A lone glutamate stands out in the site studied here, the only acidic side chain on a largely hydrophobic, helical surface. It belongs to the target, an MG284/MPN403 family protein from an unclassified Mycoplasma, whose sequence as shown may be one domain of the full protein.

Target sequence: MAKNIQKMITYINLLNGENMQQNLLTEAQEKALYAQECAVVNNIFKLRDIFIKNLKSKIVNLETILRHKNDPEVSKQLEIETNKLKNDSSLVGLVLSLMKIQNSWIINKMYCDEETRYNKEWYTDYFSKTTFYKRKRDAIKEFIEIYFNYV

The starting design is a 64-residue minibinder: SPILIGAKFFAKLYNLTLENPGKPKKELKKILKKEFKEFKKNKKYLGEYADEIIELVEKMIEDV

This is the structural model for those sequences.
Amino acid sequence: MAKNIQKMITYINLLNGENMQQNLLTEAQEKALYAQECAVVNNIFKLRDIFIKNLKSKIVNLETILRHKNDPEVSKQLEIETNKLKNDSSLVGLVLSLMKIQNSWIINKMYCDEETRYNKEWYTDYFSKTTFYKRKRDAIKEFIEIYFNYV
Amino acid sequence: SPILIGAKFFAKLYNLTLENPGKPKKELKKILKKEFKEFKKNKKYLGEYADEIIELVEKMIEDV
């Protein structure tokens, strides 16, 4: 797993005692790192939303042209753009399929499910606040770990 | 694909954060901004997504 080599080097340095002074700073550092992890996951899904919106707009435009005129080049381009939509959207789907079931369910509720993704309190039907934020942390860290093995 | 280029850059910023534990926020932002400046030189490879990807990165760095 070549993409995790930098993480492994950082972890090995911490284990070799370079973090003795850092134990007093580790909680603040972990909080900052987790905030970055949340921002990364949020940006991955925002970027996916933007990509999907733009591809769908291209596809609609190409379909409109084909309704008025049969053009083999436009038909070929439609196939190309449709395949881009399939191929690019499958990475997040693959990552979710590799995650623990509860963790992927949480990520889906937070970022994908139209009934819950815009509701900051969706979790109150399922968890206490304390339990939710613990489960969210686990889900975010697992998503990051898996996603960056494939990117 | 512009999506993959953007995702790889998000990964690069995350790895830079991991590689600089204990850095003050100001120092970390400087490191990330330097890398972002180099990323922006390749703006043409982002095509129609360039402005949106750049905005997402700017917000990510600012929120450090």

All structures and outcomes here are in silico predictions, with binding judged by a model's interface score rather than measured.

The binder meets the target mainly through its first and third helices. In the first, binder Phe10 lies against target Asn43, Ile44 and Leu47, while binder Tyr14 hydrogen bonds to that glutamate, Glu37. The third helix runs past target residues from Val40 to Asn54. Each round makes substitutions in the binder, starting from the best design so far, and is compared with that design.

## Round 1: Leu18Met/Glu48Asp

Leu18Met/Glu48Asp leaves predicted affinity about the same, and the starting design stays. In the binder's first helix, Met18 keeps leucine's contact with target Leu33 and also reaches Ile5. In the loop before the third helix, Glu48 only grazes target Asn54 and Lys58, and the shorter Asp48 grazes just the lysine. Both substitutions preserve the character of the side chain, which may explain the lack of effect.

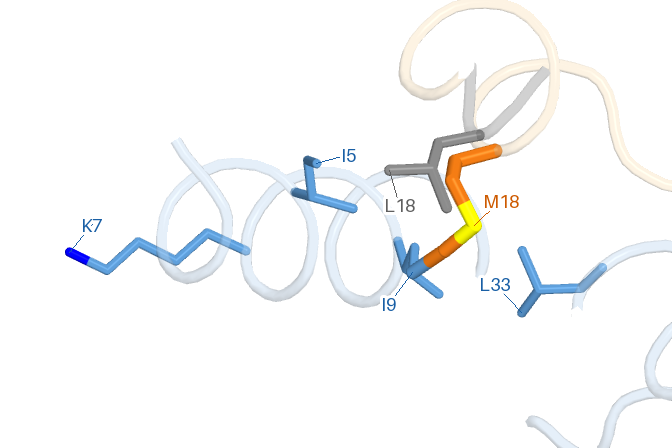
Leu18Met is shown near target Ile5 and Leu33, with the old side chain gray, the new one orange and the target's residues blue. Here and below, any dashes link polar atoms that lie close in one sampled model; some don't hold up in repeat predictions, and the text doesn't count them.

## Round 2: Leu56Met

Leu56Met outperforms the starting design in silico and is carried forward. From the third helix, methionine touches target Asn43, Lys46 and Leu47 as leucine did, although a backbone hydrogen bond to Asn43 disappears. Elsewhere, binder Leu4 gains target Val151 and binder Tyr14 gains Leu33, while binder Met60 loses Val40. A flexible, unbranched side chain may let the helices settle more comfortably.

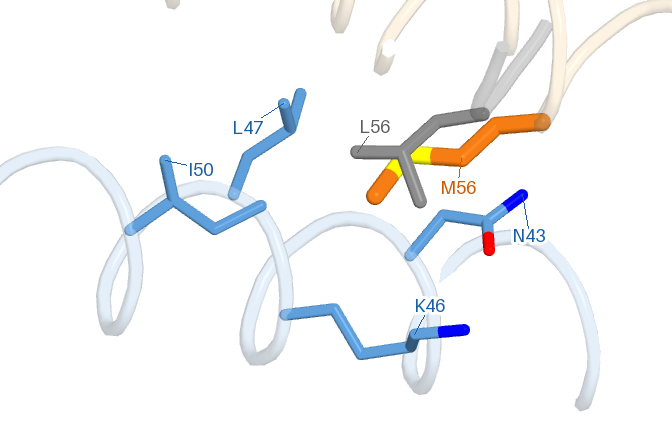
Leu56Met is shown with target Asn43, Lys46, Leu47 and Ile50.

## Round 3: Ala7His

With Ala7His, predicted affinity falls, so alanine stays. This first-helix alanine lightly touches target Tyr147 and Phe148. Histidine reaches Leu47 and Leu91 and hydrogen bonds to Tyr147, but the binder shifts. Some contacts form elsewhere, while binder Thr17 loses its hydrogen bond to target Gln36 and binder Glu48 its salt bridge with Lys58. The ring probably needs more room than the original pose allows.

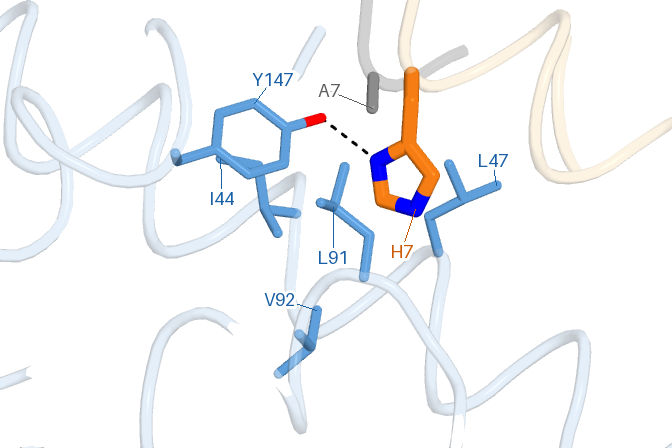
Ala7His is shown among target Ile44, Leu47, Leu91, Val92 and Tyr147.

## Round 4: Tyr14Phe

Tyr14Phe is inferior by the score and is set aside. The binder's tyrosine rests against target Leu33 and Glu37 and hydrogen bonds to the glutamate. With phenylalanine, the model cannot place the binder reliably. Since the side chains differ only by a hydroxyl, that bond likely helps fix the pose.

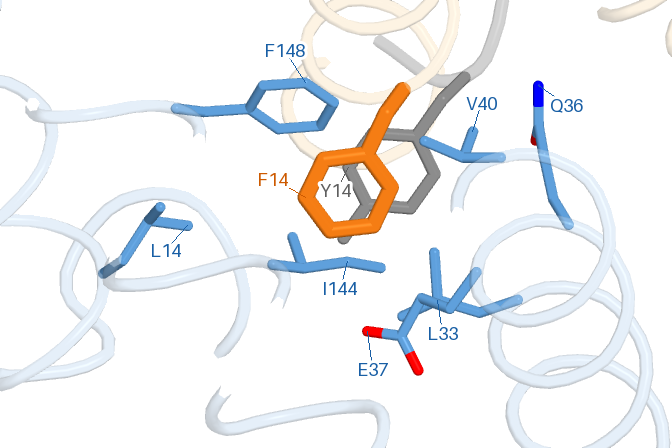
Tyr14Phe is shown with target residues including Leu33, Glu37, Ile144 and Phe148.

## Round 5: Glu52Met

Glu52Met performs about as well in silico as the best design so far, which is retained. Glutamate at this third-helix position already leans on target Ile50, and methionine adds Leu47. The extra hydrophobic contact brings no evident benefit, suggesting a tolerant position.

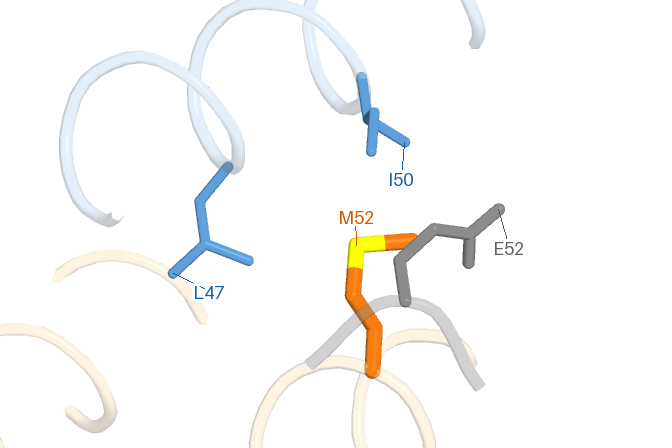
Glu52Met is shown beside target Leu47 and Ile50.

## Round 6: Phe10Thr

Phe10Thr makes the design far less likely to bind, by the model, and is dropped. The binder's phenylalanine covers target Val40, Asn43 and Leu47 in the middle of the site. With threonine, no dependable pose emerges. A small, polar side chain presumably cannot replace the broad nonpolar face of the ring.

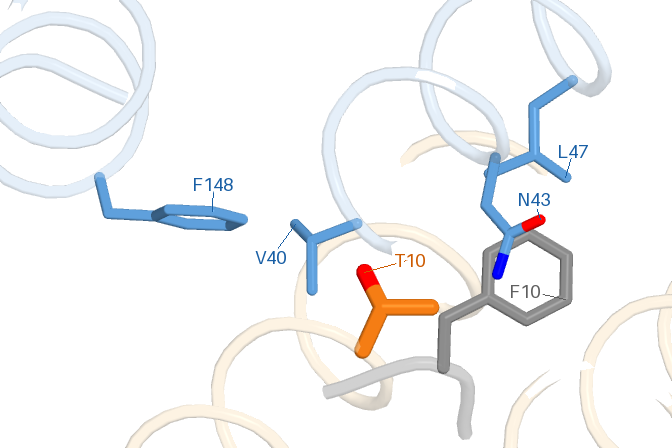
Phe10Thr is shown with target Val40, Asn43, Leu47 and Phe148.

## Round 7: Val64Met

Predicted affinity falls sharply with Val64Met, and valine is kept. The binder's last residue makes only glancing contact with target Gln36, yet methionine here leaves the pose uncertain. The contacts do not explain so large an effect.

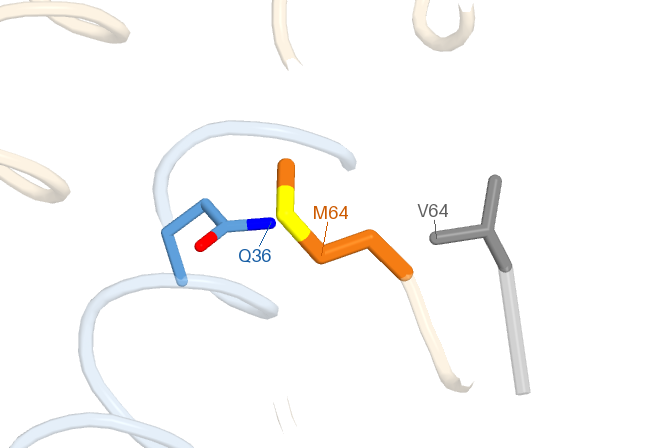
Val64Met is shown near target Gln36.

## Round 8: Ile3Glu/Leu4Met

Ile3Glu/Leu4Met is superior by the score, and both substitutions are carried forward. At the start of the first helix, Ile3 touches target Leu47 and Phe51. Glutamate keeps Phe51, gives up Leu47, reaches Ser90 and Leu91, and hydrogen bonds to the Leu91 backbone. Met4 retains leucine's contact with target Val151. Binder Pro2 also gains target Phe51, and binder Phe10 gains Ile44 and Phe148, though the third helix loses some contact.

A carboxylate can accept hydrogen bonds from exposed backbone amides, so Glu3 plausibly anchors this end of the helix. Because the substitutions arrive together, neither can take the credit alone.

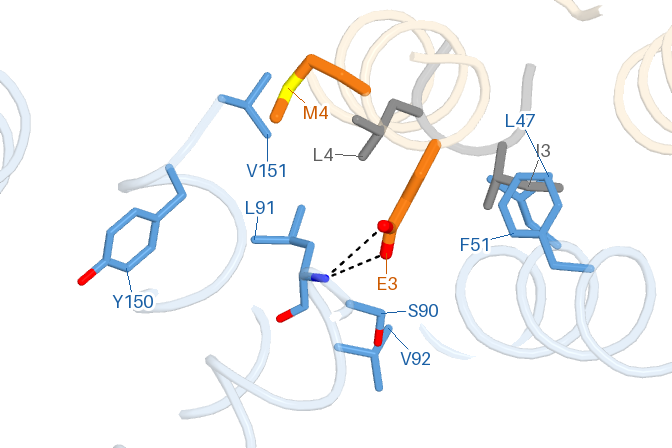
Ile3Glu/Leu4Met is shown with target residues including Phe51, Ser90, Leu91 and Val151.

## Round 9: Tyr49Thr

Predicted affinity rises with Tyr49Thr, which joins the best design so far. Near the start of the third helix, tyrosine lies against target Phe51 and Asn54. Threonine keeps both and adds Ile50, although binder Glu52 loses a hydrogen bond to Asn54. The compact side chain may nestle against the target helix more easily than the ring.

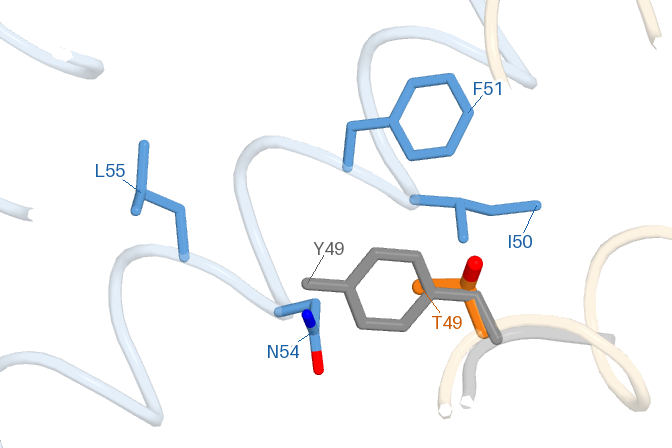
Tyr49Thr is shown beside target Ile50, Phe51, Asn54 and Leu55.

## Round 10: Pro21Ile

Pro21Ile underperforms in silico and is not kept. In the loop after the first helix, proline touches target Leu25, and isoleucine adds Gln29. However, binder Met4, Leu13 and Met56 lose their contacts with target Val151, Val40 and Ile50, respectively. Proline restricts the backbone, so it may hold the loop in a shape that supports these distant contacts.

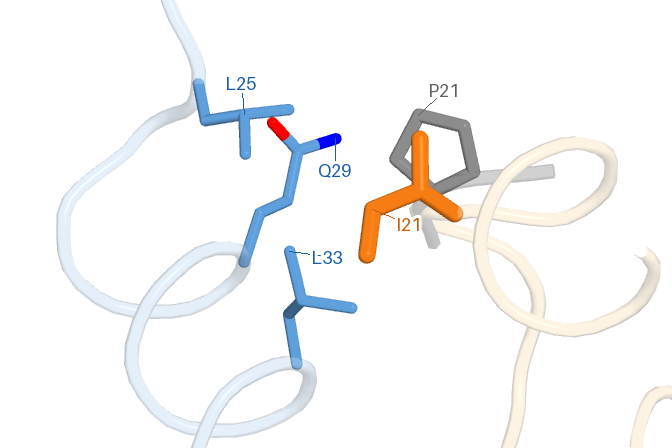
Pro21Ile is shown with target Leu25, Gln29 and Leu33.

## Round 11: Glu3Tyr/Glu48Asn

Glu3Tyr/Glu48Asn is far inferior by the score, so both glutamates stay. Before the change, binder Glu3 hydrogen bonds to the backbone of target Leu91 and Val92, and binder Glu48 forms a salt bridge with target Lys58. Afterward, the model finds no trustworthy pose. Tyrosine is a bulky replacement for a carboxylate, and neutral asparagine cannot form a salt bridge. Either loss, or both, could be responsible.

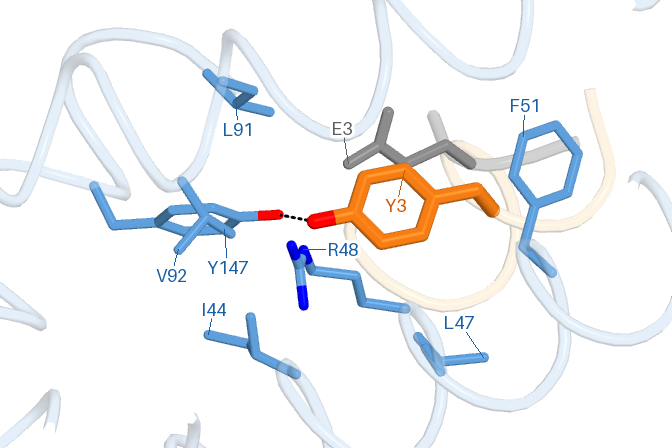
Glu3Tyr is shown among target residues including Leu47, Phe51, Leu91 and Val92.

## Round 12: Ala7Leu

Ala7Leu lowers predicted affinity greatly and is discarded. The binder's alanine now sits against target Tyr147 and Val151. Leucine gives up Val151, reaches Ile44, Leu47 and Leu91, and makes a backbone hydrogen bond to Tyr147. Meanwhile, binder Glu3 loses Ser90 and Leu91, including its hydrogen bond to the Leu91 backbone. The added bulk seems to pry the start of the helix away.

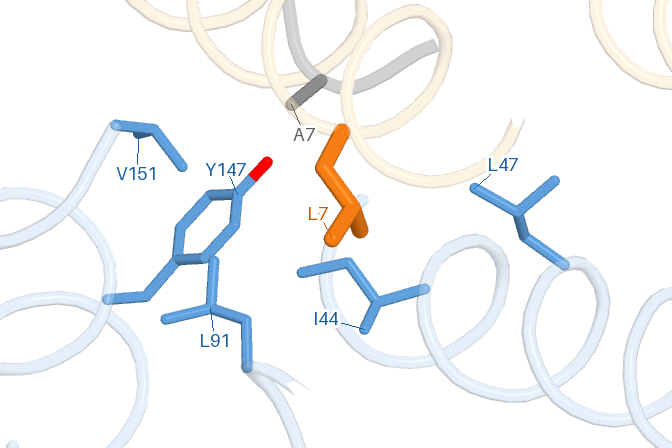
Ala7Leu is shown among target Ile44, Leu47, Leu91, Tyr147 and Val151.

## Round 13: Glu19Leu

The Glu19Leu design is much less likely to bind, by the model, and goes no further. At the end of the first helix, glutamate touches target Tyr11, whereas leucine meets Met8, as does binder Asn15. At the other end, binder Glu3 loses its hydrogen bond to the target's Val92 backbone, and binder Met4 and Ala7 lose Val151. A hydrophobic residue drawn toward Met8 may tilt the helix away from these partners.

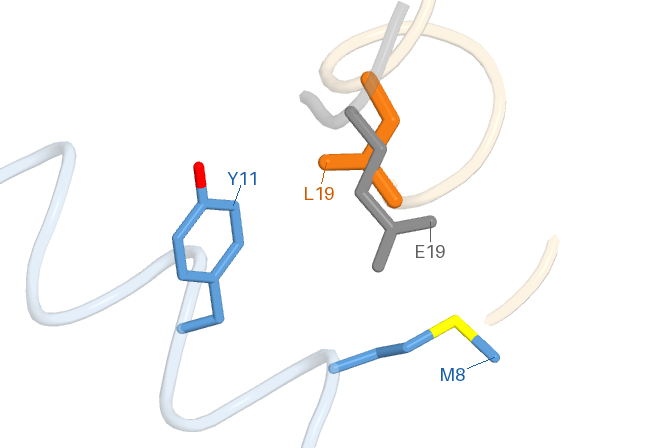
Glu19Leu is shown near target Met8 and Tyr11.

## Round 14: Met4Glu

Met4Glu underperforms the best design so far in silico, and methionine remains. The binder's methionine rests on target Val151, but glutamate finds no lasting partner. Leucine also made this contact, which suggests that the valine suits a nonpolar neighbor better than a charged one.

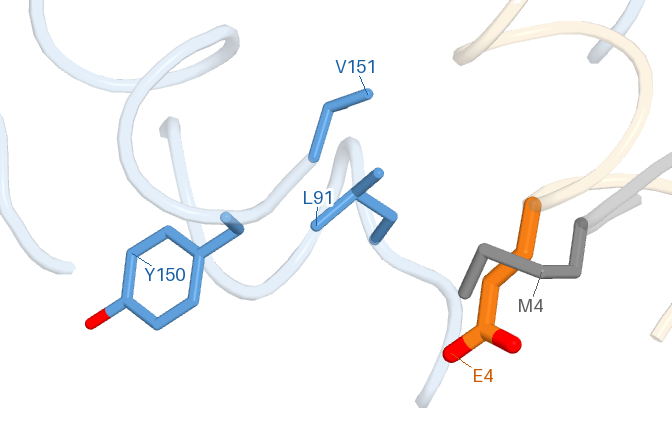
Met4Glu is shown with target Leu91, Tyr150 and Val151.

## Round 15: Ala7Ile

Predicted affinity drops steeply with Ala7Ile, which is rejected. Isoleucine keeps alanine's contacts with target Tyr147 and Val151, yet binder Glu3 again loses Ser90, Leu91 and the hydrogen bond to the Leu91 backbone. Histidine, leucine and isoleucine differ in shape and polarity but all exceed alanine in size, so limited space is the likeliest common cause.

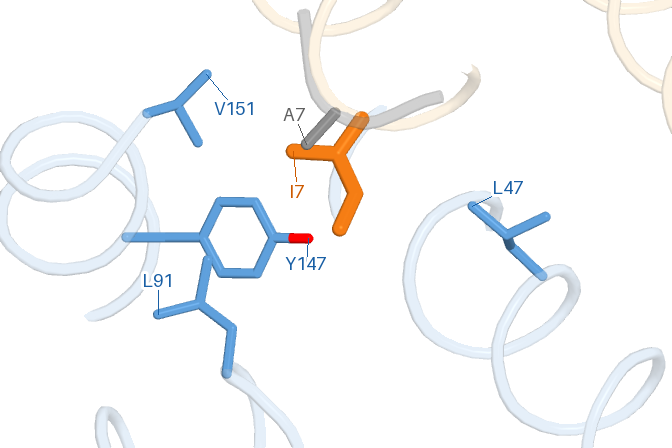
Ala7Ile is shown with target Leu47, Leu91, Tyr147 and Val151.

## Round 16: Met60Trp

Met60Trp underperforms by a wide margin in silico and is left behind. Late in the third helix, methionine touches target Val40 and Asn43. Tryptophan keeps both and hydrogen bonds to Gln36. Binder Tyr14 gains target Val40, but binder Leu13 loses it, binder Pro21 loses Leu25, and binder Glu3 loses its bond to the Val92 backbone. The large, rigid ring may disturb how the whole binder sits.

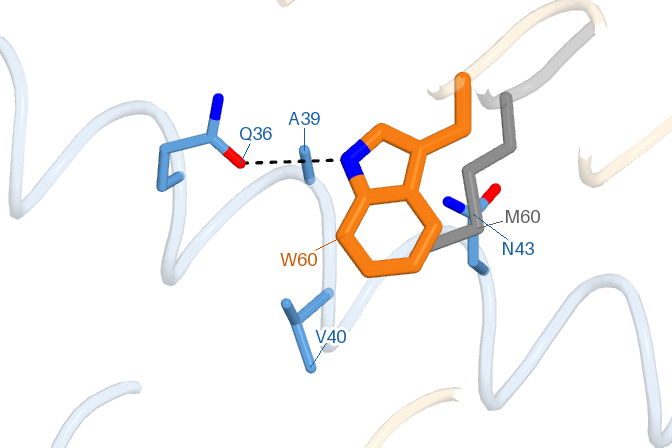
Met60Trp is shown beside target Gln36, Ala39, Val40 and Asn43.

## Round 17: Tyr14Val/Asn15Asp

By the score, Tyr14Val/Asn15Asp is greatly inferior, and neither substitution is kept. Binder Tyr14 spans target Glu37, Ile144 and Phe148. Valine touches Val40 and Phe148 but cannot make the hydrogen bond to Glu37. Binder Asn15 has no regular target partner, and aspartate merely brushes Ile5. Contacts with target Val92 and Val151 also thin out. Losing the tyrosine is a plausible cause, in keeping with Tyr14Phe, though the aspartate may contribute.

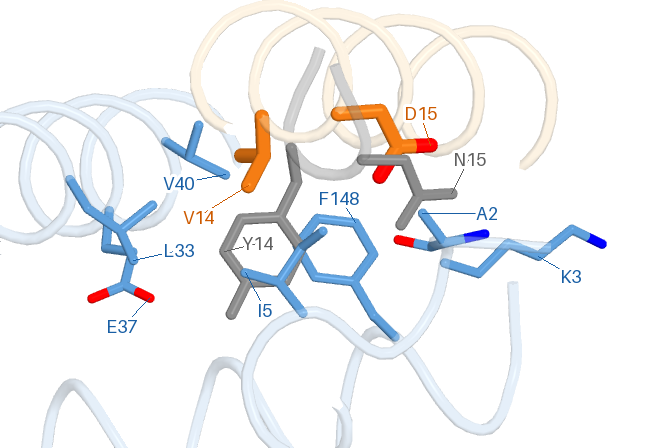
Tyr14Val/Asn15Asp is shown with target residues including Ile5, Glu37, Val40 and Phe148.

## Round 18: Glu19Met/Thr49Glu

Glu19Met/Thr49Glu is less likely to bind, by the model, so the best design so far stands. Like leucine before it, binder Met19 trades target Tyr11 for Met8. Binder Glu49 keeps target Ile50 and Asn54 but loses threonine's contact with Phe51. Either the pull toward Met8 or a charge beside this hydrophobic patch could account for the result.

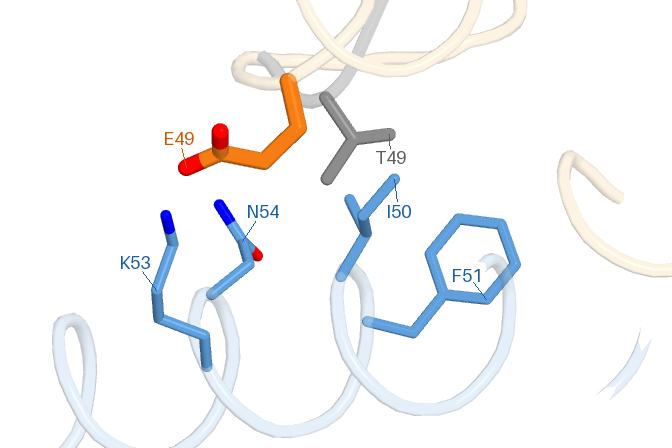
Thr49Glu is shown with target Ile50, Phe51, Lys53 and Asn54.

## Round 19: Gly6Ala

Gly6Ala raises predicted affinity and is adopted. Glycine in the first helix scarcely reaches target Leu47, whereas alanine's methyl group rests against it. Binder Leu13 loses its contact with target Val40. The methyl probably fills a small gap, and alanine's greater helix propensity may also help.

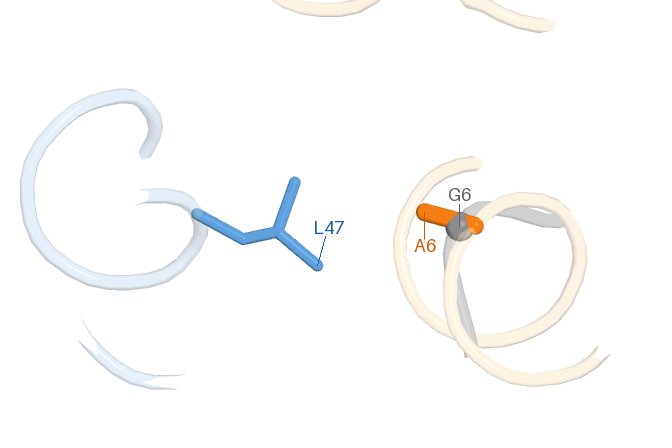
Gly6Ala is shown beside target Leu47.

## The final design

The best design overall carries Ile3Glu/Leu4Met/Gly6Ala/Tyr49Thr/Leu56Met. It is far superior to the start by the score, and the model is confident of its interface.

Final sequence: SPEMIAAKFFAKLYNLTLENPGKPKKELKKILKKEFKEFKKNKKYLGETADEIIEMVEKMIEDV

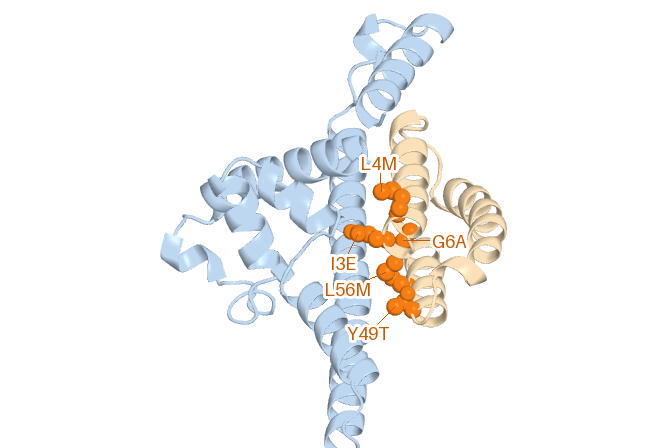
The whole final complex is shown with the target pale blue, the binder pale orange and the side chains that differ from the start as orange spheres.

## What this target wants

The predictions favor a first helix that fits closely along its length. Binder Phe10 supplies a large nonpolar ring over target Ile44, Leu47 and Phe148, and binder Tyr14 supplies a hydroxyl for Glu37. At the start of the helix, the favored pair is glutamate at position 3, facing the target's Leu91 backbone, and a nonpolar residue at position 4, against Val151. Alanine suits both position 6, where it reaches target Leu47, and position 7, where every larger side chain tried lowers predicted affinity.

On the third helix, the model prefers compact threonine at 49, beside target Ile50 and Phe51, and flexible methionines at 56 and 60, along the stretch from Val40 to Ile50. Position 52 accepts glutamate or methionine. Binder Glu48 pairs with target Lys58, though its contribution is never tested alone.

The predictions argue against bulk at binder positions 7 and 60, a negative charge at 4, a hydrophobic residue at 19, and replacing Pro21 or, for unclear reasons, Val64. Above all, they disfavor gaining a local contact at the expense of the fit elsewhere, especially where binder Glu3 meets the target's backbone.